# Designing an antibody Fv against glutaredoxin

The target is a glutaredoxin from Myxococcota: MKLALYKYDTCGYCARVLRTIRSMGLEDRIELRDVLRDPARREELFEARGRGTVPVLRIEDDAGAVRWMGESRDIVTWLETTFG

The starting Fv is: VH: EVQLVQSGAEVKKPGESLKISCQAFGYTFTDYRIEWIRQMPGQGLEWIGLIRTWNGKINYNENFKGQATLSADKSSSTAYLQWSSLKASDTAMYFCARLGLGTNPPGALAYWGQGTMVTVSS VL: DVVMTQTPLSLPVTPGEPASISCTSGQSLVYSDGNNYLHWYLQKPGQSPKLLIYKASNRASGVPDRFSGSGSGTDFTLKISRVEAEDVGVYFCSQQVKRPYTFGQGTKLEIK

Co-folded model of the target and the binder:
Amino acid sequence: MKLALYKYDTCGYCARVLRTIRSMGLEDRIELRDVLRDPARREELFEARGRGTVPVLRIEDDAGAVRWMGESRDIVTWLETTFG
Amino acid sequence: EVQLVQSGAEVKKPGESLKISCQAFGYTFTDYRIEWIRQMPGQGLEWIGLIRTWNGKINYNENFKGQATLSADKSSSTAYLQWSSLKASDTAMYFCARLGLGTNPPGALAYWGQGTMVTVSS
Amino acid sequence: DVVMTQTPLSLPVTPGEPASISCTSGQSLVYSDGNNYLHWYLQKPGQSPKLLIYKASNRASGVPDRFSGSGSGTDFTLKISRVEAEDVGVYFCSQQVKRPYTFGQGTKLEIK
């Protein structure tokens, strides 16, 4: 399973997700993809979702299937129910 | 394909200990916690606890704390359930299970081992 | 512990007829995300439990659409629109809101 969080540094909703990642000790399990610092990451997000809204958690299972999860509350719940 | 393969059936006497294995196949073992559930004959299911395979942290059902011990071996992709000082009332089918993640249903136990029957006779 | 109560405990059904199983919890199963963390499993004879319905109303992969789940809060229902012979087994509801996670007593569905 590969996990990536699409975010930028001043995003308030992203900060909620980042605090959860830190409190749960998940920093080494989730790749951070900054959509302002890296234009390629913004393009990936736009191609996948039709918009650049963050935060988005990209979830890739071991078979290579990808799920794109928006909404900071839903991402936080997924982290808590999956890794808690 | 995700599989959880458990060790074979065991017959024990009261006071003996138990160690059941649950070997994971078809996925990255350290990405997913393992949960343990038992089923006494003719009865429902009881949650024993869970172990986070990436860091070894555990949550036990308080009813089994002090009796059950969970562990995981990353190098063999194997989780273990140990039970000290077995009683006849510990006769049950013991299951390991994993959550469905990614495109699978989140938050529910989607993958179950085949079960290990443990018979404790006095 | 959150007590999960199933009714009926035994459910004989004629093939082709509908079936309904009730599950009631001792407290609300609504999590902070607004979802109900109530799951349904089927244990066929001699097998491990198999996930049927997750979060009250979502069918797991490969589950026929004759299975449906409904309800919220403390009261939940599993329905089978037309029972088939392969549906025989014990049905369990389960909560995943508060540890220890708990299960209903089971409902044994049989063909009469």
């Amino acid at each position: 399973m590969k996990l990536a969080l699409y975010k930028y540094d001043t995003c308030g909703y992203c900060a909620r997700v980042l605090r959860t990642i830190r409190s749960m000790g998940l920093e080494d399990r989730i790749e951070l993809r900054d959509v302002l610092r890296d234009p390629a990451r913004r393009e990936e997000l736009f191609e996948a979702r039709g918009r650049g809204t963050v935060p988005v958690l990209r979830i890739e299972d071991d078979a290579g299937a990808v799920r794109w999860m928006g909404e900071s509350r839903d991402i936080v719940t997924w982290l808590e129910t999956t890794f808690g | 394909e995700v599989q959880l393969v458990q060790s074979g059936a065991e017959v024990k006497k009261p006071g003996e200990s138990l160690k059941i294995s649950c070997q994971a196949f078809g996925y990255t073992f350290t990405d997913y916690r393992i949960e343990w559930i038992r089923q006494m004959p003719g009865q429902g299911l009881e949650w024993i606890g869970l172990i986070r395979t990436w860091n070894g942290k555990i949550n036990y059902n308080e009813n089994f704390k002090g009796q059950a011990t969970l562990s995981a071996d990353k190098s063999s992709s194997t989780a273990y359930l140990q039970w000290s000082s077995l009683k006849a009332s510990d006769t049950a089918m013991y299951f390991c299970a994993r959550l469905g993640l990614g495109t699978n249903p989140p938050g529910a136990l989607a993958y179950w081992g085949q079960g290990t029957m443990v018979t404790v006779s006095s | 512990d959150v007590v999960m109560t199933q009714t009926p405990l035994s459910l004989p059904v004629t093939p082709g007829e509908p079936a309904s199983i009730s599950c009631t919890s001792g407290q609300s199963l609504v999590y902070s995300d607004g979802n109900n963390y109530l799951h349904w499993y089927l244990q066929k004879p001699g097998q491990s439990p198999k996930l049927l319905i997750y979060k009250a109303s979502n069918r797991a992969s490969g589950v026929p659409d004759r299975f449906s789940g409904s309800g919220s809060g403390t009261d939940f229902t599993l329905k089978i629109s037309r029972v088939e012979a392969e549906d025989v087994g014990v049905y369990f509801c389960s909560q995943q809101v508060k540890r220890p996670y708990t299960f209903g007593q089971g409902t044994k569905l049989e063909i009469k």

All structures and binding effects described here are computed by a model, not measured.

## The VH loops

The first design carries VH Asn55→Lys in CDR-H2 (numbering is sequential along each chain) and scores level with the starting Fv, which remains the running best. Asn55 has no stable contact with the target, and the longer lysine only grazes target Met24.

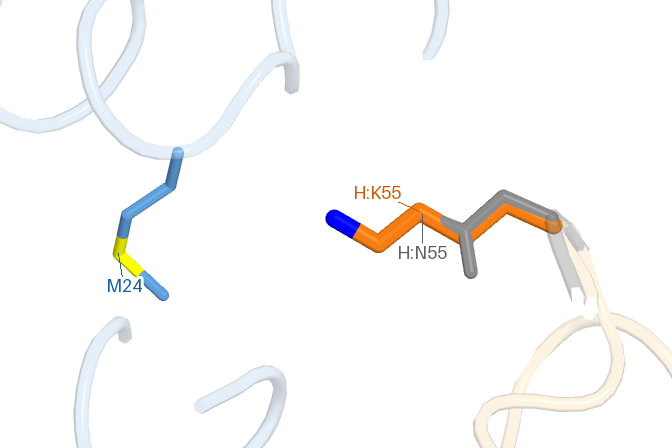
VH Asn55→Lys near target Met24, with the old side chain gray, the new one orange and target residues blue. Dashes in these pictures mark polar contacts in a single prediction; the text counts only contacts that most of the models share.

VH Asp31→Asn with VH Tyr32→Arg, both in CDR-H1, is computed to be unfavorable. In the running best, both residues rest against target Met1. Asp31 also hydrogen-bonds to the Met1 backbone and forms a salt bridge with target Arg29. The variant cannot be placed reliably, perhaps because it removes an acid and adds a positive charge near that arginine.

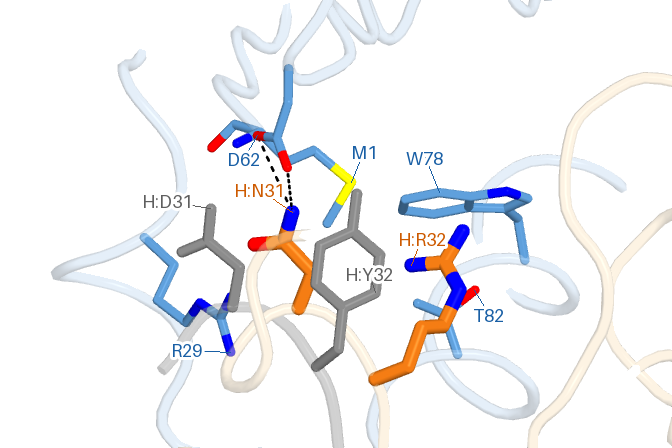
VH Asp31→Asn and Tyr32→Arg with target Met1, Arg29 and Asp62.

VH Arg52→Tyr, in CDR-H2, scores far below the running best. Arg52 hydrogen-bonds to the backbone of target Phe83 and Gly84, at the end of the chain, and with tyrosine the model finds no convincing complex. A rigid, neutral ring is probably a poor substitute for a flexible, positive donor here.

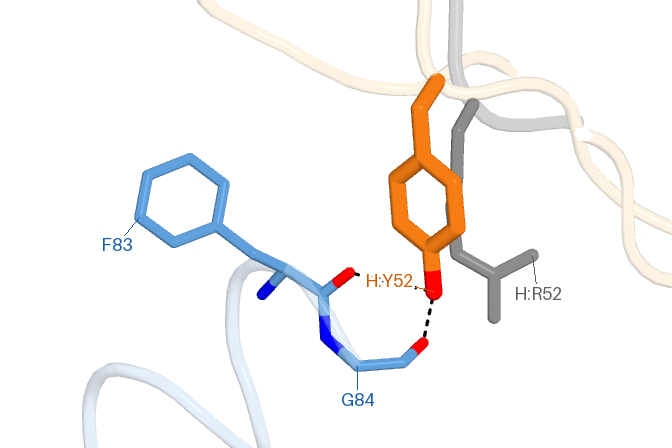
VH Arg52→Tyr with target Phe83 and Gly84.

Combining VH Arg33→Gln in CDR-H1 with VH Trp54→Met in CDR-H2 makes binding much less likely, by the model. Arg33 hydrogen-bonds to the backbone of target Thr81 and Gly84, while Trp54 lies against target Arg29 and Phe83. The variant's pose is uncertain, and losing either the charge or the broad aromatic face could be responsible.

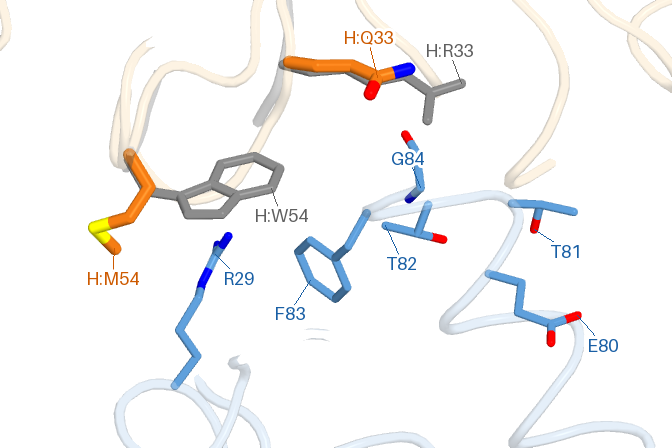
VH Arg33→Gln and Trp54→Met, laid onto the earlier pose, with target Arg29, Thr81, Phe83 and Gly84.

VH Pro105→Gly, in CDR-H3, is computed to be neutral and is not kept. Glycine allows far more backbone freedom than proline, but neither holds a contact with the target.

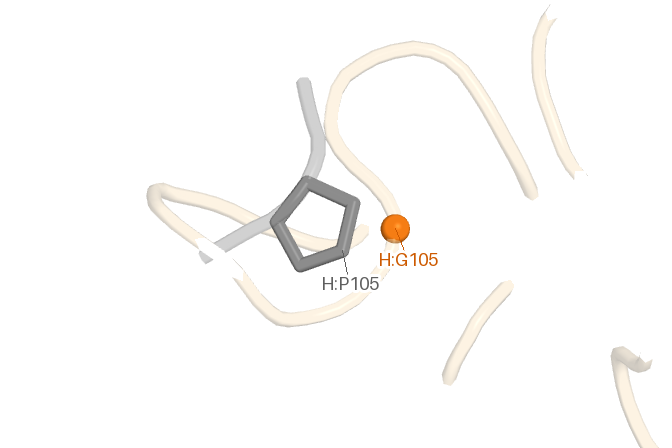
VH Pro105→Gly, with no target residue close enough to draw.

VH Leu50→Glu in CDR-H2, paired with VH Leu101→Phe in CDR-H3, is expected to hurt greatly. Leu50 just brushes target Gly84, and Leu101 nestles among target Met1, Trp78 and Thr82. No dependable pose emerges. The acid may be unwelcome near the chain end, or the ring may be too bulky for the leucine's site.

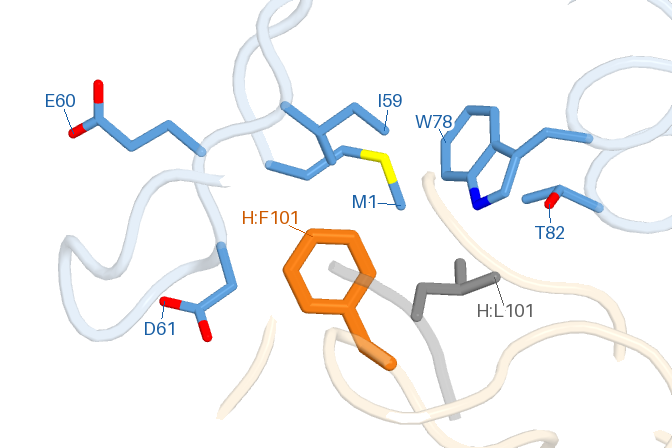
VH Leu101→Phe with target Met1, Ile59, Trp78 and Thr82.

With VH Thr28→Asn in CDR-H1, the design scores about the same, so the running best stands. Both residues hydrogen-bond to target Asp62 through their own backbone, which likely explains why the side chain matters little.

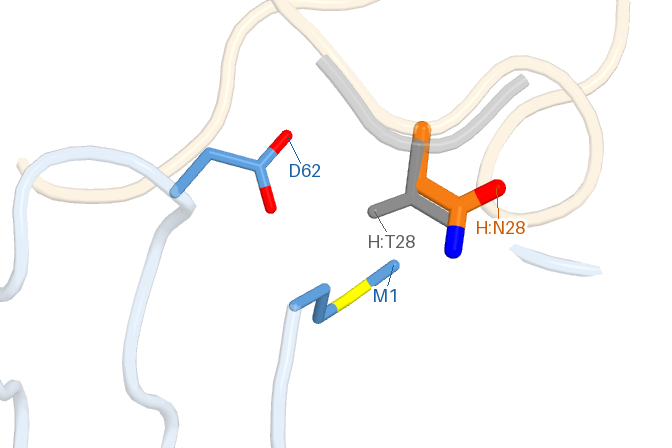
VH Thr28→Asn with target Met1 and Asp62.

## CDR-L1 and the VH loops

VH Arg33→Gln, this time with VL Asp33→Ser in CDR-L1, is computed to be strongly unfavorable. The mutations replace the arginine that bonds to target Thr81 and Gly84 and an aspartate that touches target Thr77, and the complex becomes uncertain. Both designs with VH Gln33 fare badly, which points to the arginine without isolating it.

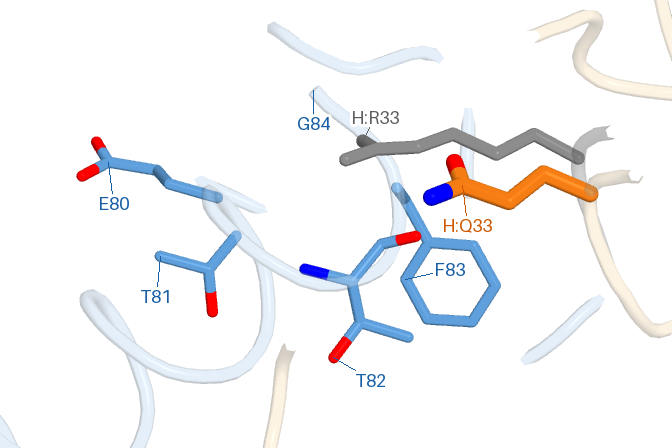
VH Arg33→Gln with target Thr81, Phe83 and Gly84.

Two CDR-H1 mutations, VH Gly26→Gln and VH Asp31→Glu, together score far below the running best. Gly26 only skims target Asp62, and the variant has no trustworthy pose. Glutamate keeps the charge of Asp31, so its extra length may spoil the fit with target Met1 and Arg29. Alternatively, the loop may need its glycine.

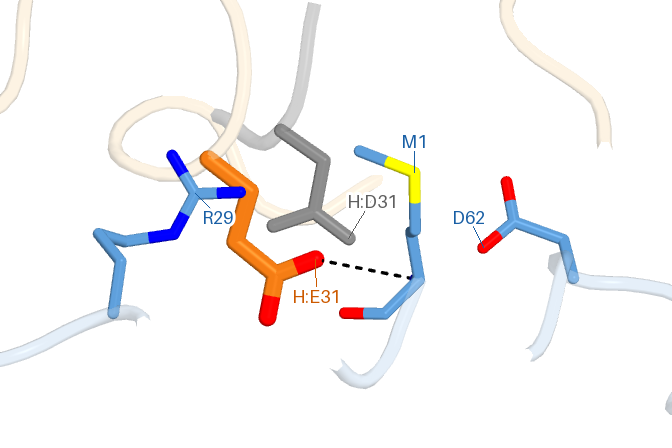
VH Asp31→Glu with target Met1, Arg29 and Asp62.

VH Arg52→Lys with VL Tyr37→Arg in CDR-L1 leaves predicted binding about unchanged, and neither is carried forward. Lys52 still touches target Gly84 but lacks the arginine's hydrogen bonds, and VH Leu99 loses target Thr82. Meanwhile VL Arg37 keeps the tyrosine's contact with target Thr81 and adds a hydrogen bond to it. Gains and losses may cancel, and the contrast with Tyr52 suggests that positive charge matters at VH 52.

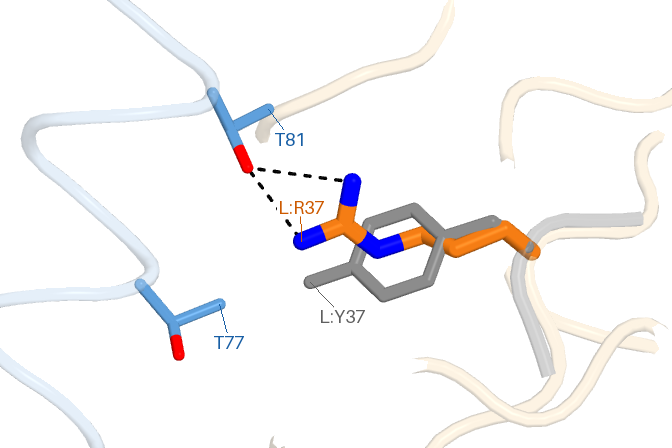
VL Tyr37→Arg with target Thr77 and Thr81.

VH Asp31→Gln with VL Tyr37→Ala is much less likely to bind, by the model. Glutamine cannot form a salt bridge with target Arg29, alanine is probably too short to reach target Thr81, and the binder's placement is unresolved. Every replacement of Asp31 has scored lower, though always alongside another mutation.

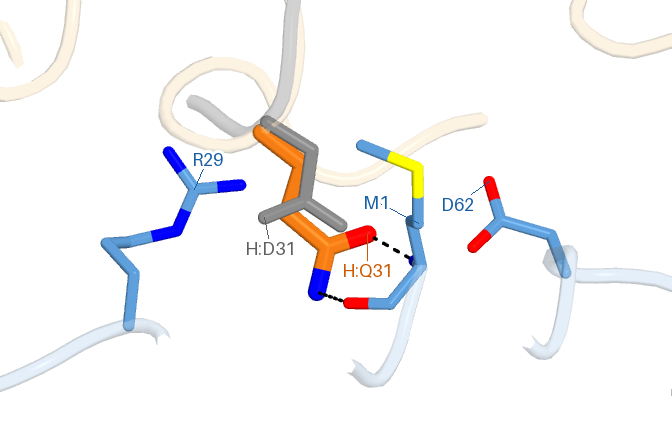
VH Asp31→Gln with target Met1, Arg29 and Asp62.

## CDR-H3 and the VL loops

VH Gly102→Leu in CDR-H3, together with VL Tyr31→Arg in CDR-L1, scores far above the running best and takes its place. Gly102 has no lasting contact, whereas leucine reaches target Ile59, Asp61, Ala65 and Arg67 on the strands. VL Arg31 gives up the tyrosine's hydrogen bond to target Glu80 but lies along Thr77 and Thr81 in the target helix.

Its neighbors engage too: VL Ser32 hydrogen-bonds to target Thr77, VL Tyr37 touches that same residue, and VL Asp33 meets target Asp74. Burying more strand surface is a plausible source of the gain, but the two mutations are not tested apart.

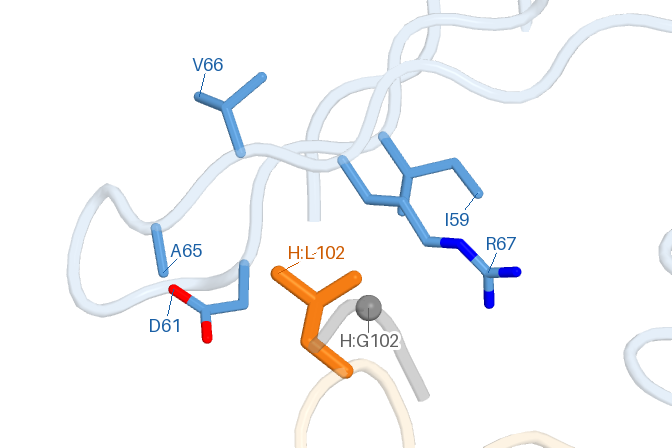
VH Gly102→Leu with target Ile59, Asp61, Ala65, Val66 and Arg67.

On this new background, VL Asp33→Thr is expected to hurt substantially. Asp33 sits against target Asp74 and Thr77, despite sharing the charge of Asp74. Threonine removes that repulsion but makes only glancing contact with target Arg73 and Asp74, and VL Arg31 loses target Thr77 and Thr81. The aspartate may help seat the whole loop, so an apparent charge conflict need not be worth removing.

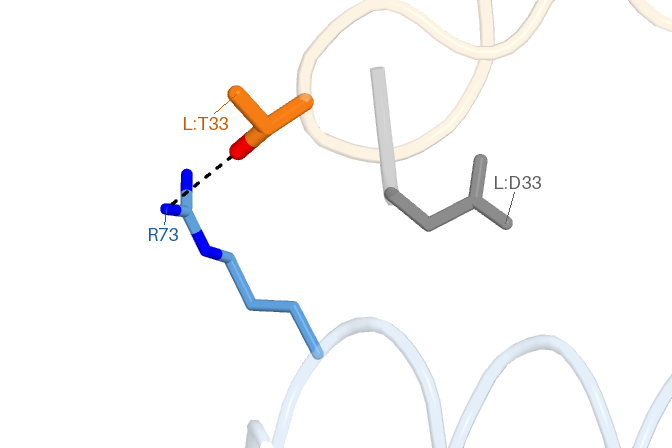
VL Asp33→Thr near target Arg73, with the old binder laid onto the new pose.

VH Leu101→Ile scores below the running best. Leu101 now touches target Met1, Ile59, Asp61 and Trp78, and isoleucine keeps all but Ile59. The two side chains are isomers, so branching closer to the backbone seems to fit this site less well.

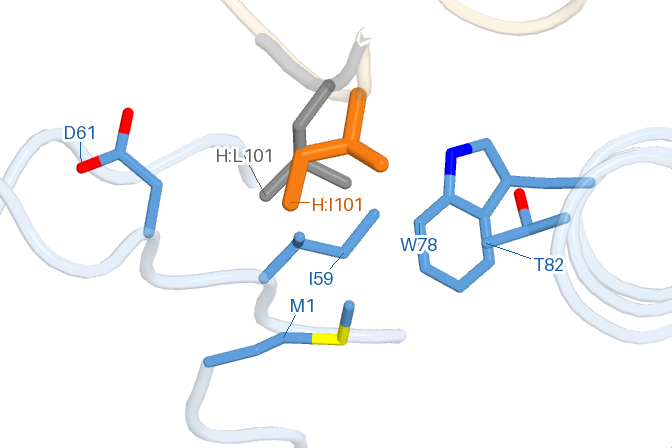
VH Leu101→Ile with target Met1, Ile59, Asp61 and Trp78.

VH Leu50→Phe with VH Leu99→Arg in CDR-H3 is computed to be very unfavorable. Phe50, like leucine, hardly meets target Gly84. Arg99 trades nonpolar contact with target Thr82 for a hydrogen bond to the target Thr81 backbone. That bond may not repay the cost of burying a charge, or Phe50 may crowd its neighbors.

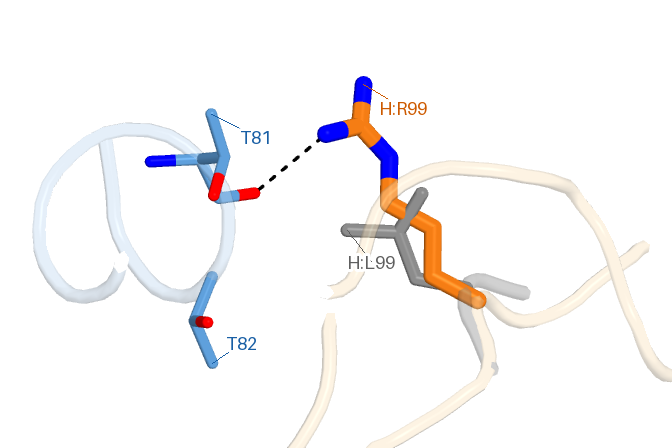
VH Leu99→Arg with target Thr81 and Thr82.

VH Pro105→Gly with VL Arg99→Lys in CDR-L3 is more likely to bind, by the model, and becomes the running best. Position 105 still stays clear of the target, and Lys99 only brushes target Gly84, whose backbone the arginine bonds to. VH Pro106 loses target Trp78, while VL Asp33 is no longer close to the like charge of target Asp74. These shifts do not clearly explain the gain. Gly105 alone was neutral, but on an earlier background, so neither mutation can take the credit.

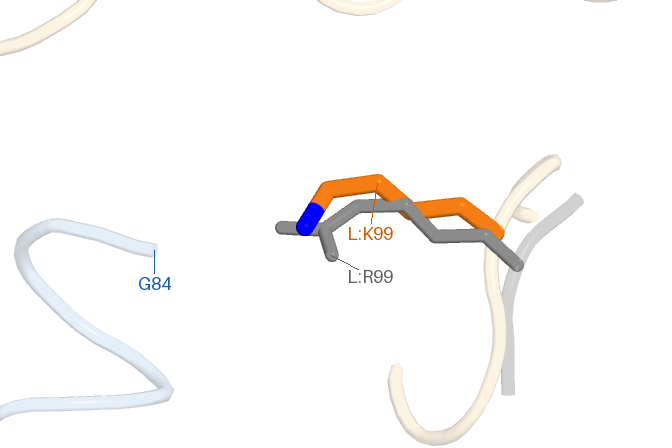
VL Arg99→Lys with target Gly84.

VH Asn104→Gly, in CDR-H3, is expected to help and joins the running best. Neither residue makes a persistent target contact, so the contacts offer no explanation. Glycine may let the loop adopt a more comfortable shape.

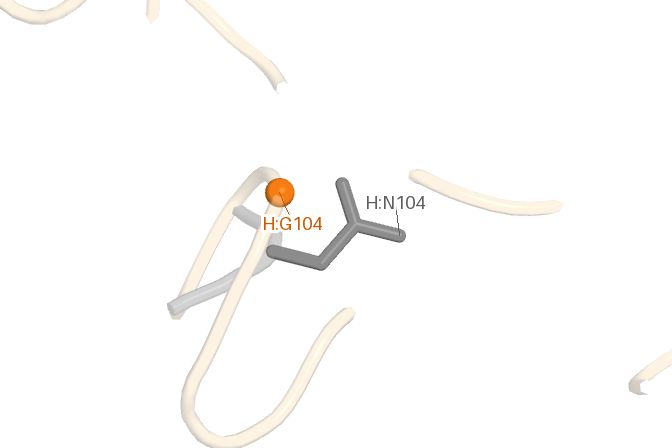
VH Asn104→Gly, with no target residue close enough to draw.

## CDR-H1 and CDR-H2

VH Thr30→Tyr in CDR-H1, with VH Leu50→Gln, scores far below the running best. The backbone of Thr30 hydrogen-bonds to target Arg29, which Tyr30 scarcely reaches, and Gln50 remains marginal at target Gly84. VH Arg33 and VL Lys99 gain hydrogen bonds to the backbone of target Thr82 and Gly84, respectively, but VH Leu99 loses its contact with Thr82. The new bonds apparently do not make up for what is lost.

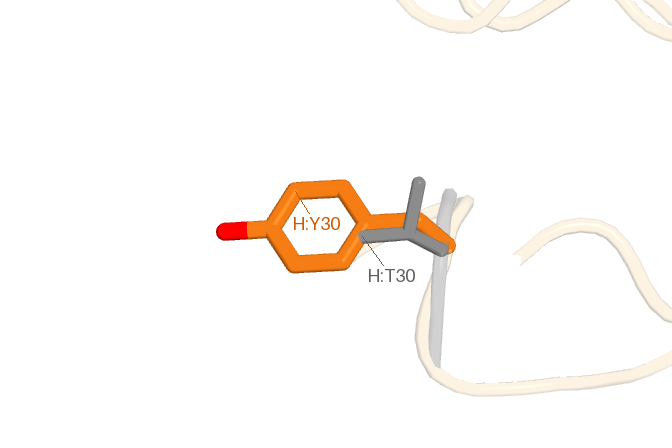
VH Thr30→Tyr, with no target residue close enough to draw.

## The whole interface

The best design overall carries VH Gly102→Leu, Asn104→Gly and Pro105→Gly, with VL Tyr31→Arg and Arg99→Lys. It scores far above the start, and its interface is predicted with confidence.

Its sequence is: VH: EVQLVQSGAEVKKPGESLKISCQAFGYTFTDYRIEWIRQMPGQGLEWIGLIRTWNGKINYNENFKGQATLSADKSSSTAYLQWSSLKASDTAMYFCARLGLLTGGPGALAYWGQGTMVTVSS VL: DVVMTQTPLSLPVTPGEPASISCTSGQSLVRSDGNNYLHWYLQKPGQSPKLLIYKASNRASGVPDRFSGSGSGTDFTLKISRVEAEDVGVYFCSQQVKKPYTFGQGTKLEIK

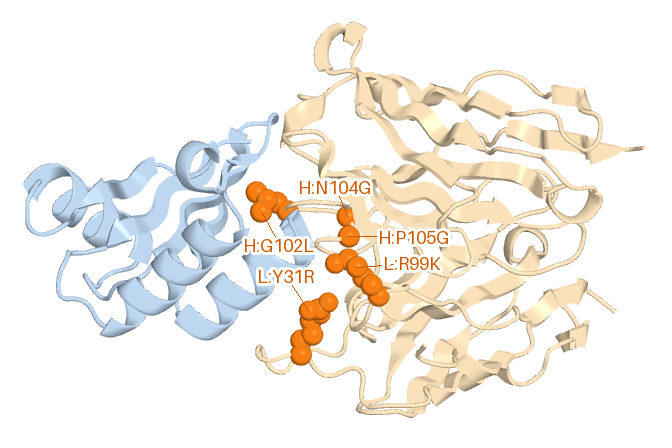
The final complex, with the target pale blue, the binder pale orange and side chains that differ from the start as orange spheres.

The predictions favor positive hydrogen-bond donors, VH Arg33 and Arg52, facing the target backbone at Thr81, Phe83 and Gly84. Around target Met1 and Arg29, they favor keeping the short acid VH Asp31 and the aromatic VH Tyr32 and Trp54.

In CDR-H3, they favor leucines: VH Leu99 against target Thr82, Leu101 between target Met1, Ile59 and Trp78, and Leu102 across the strands. Glycines at VH 104 and 105 accompany these without binding directly. Along the target helix from Arg73 to Thr81, the preferred contacts are VL Arg31, Ser32, Asp33 and Tyr37.

The clearest things to avoid, each tested alone, are tyrosine at VH 52, threonine at VL 33 and isoleucine at VH 101. Replacing VH Asp31, Arg33 or Leu50 also looks risky, though that evidence comes from paired mutations. Throughout, the model tends to favor a close fit over an extra hydrogen bond.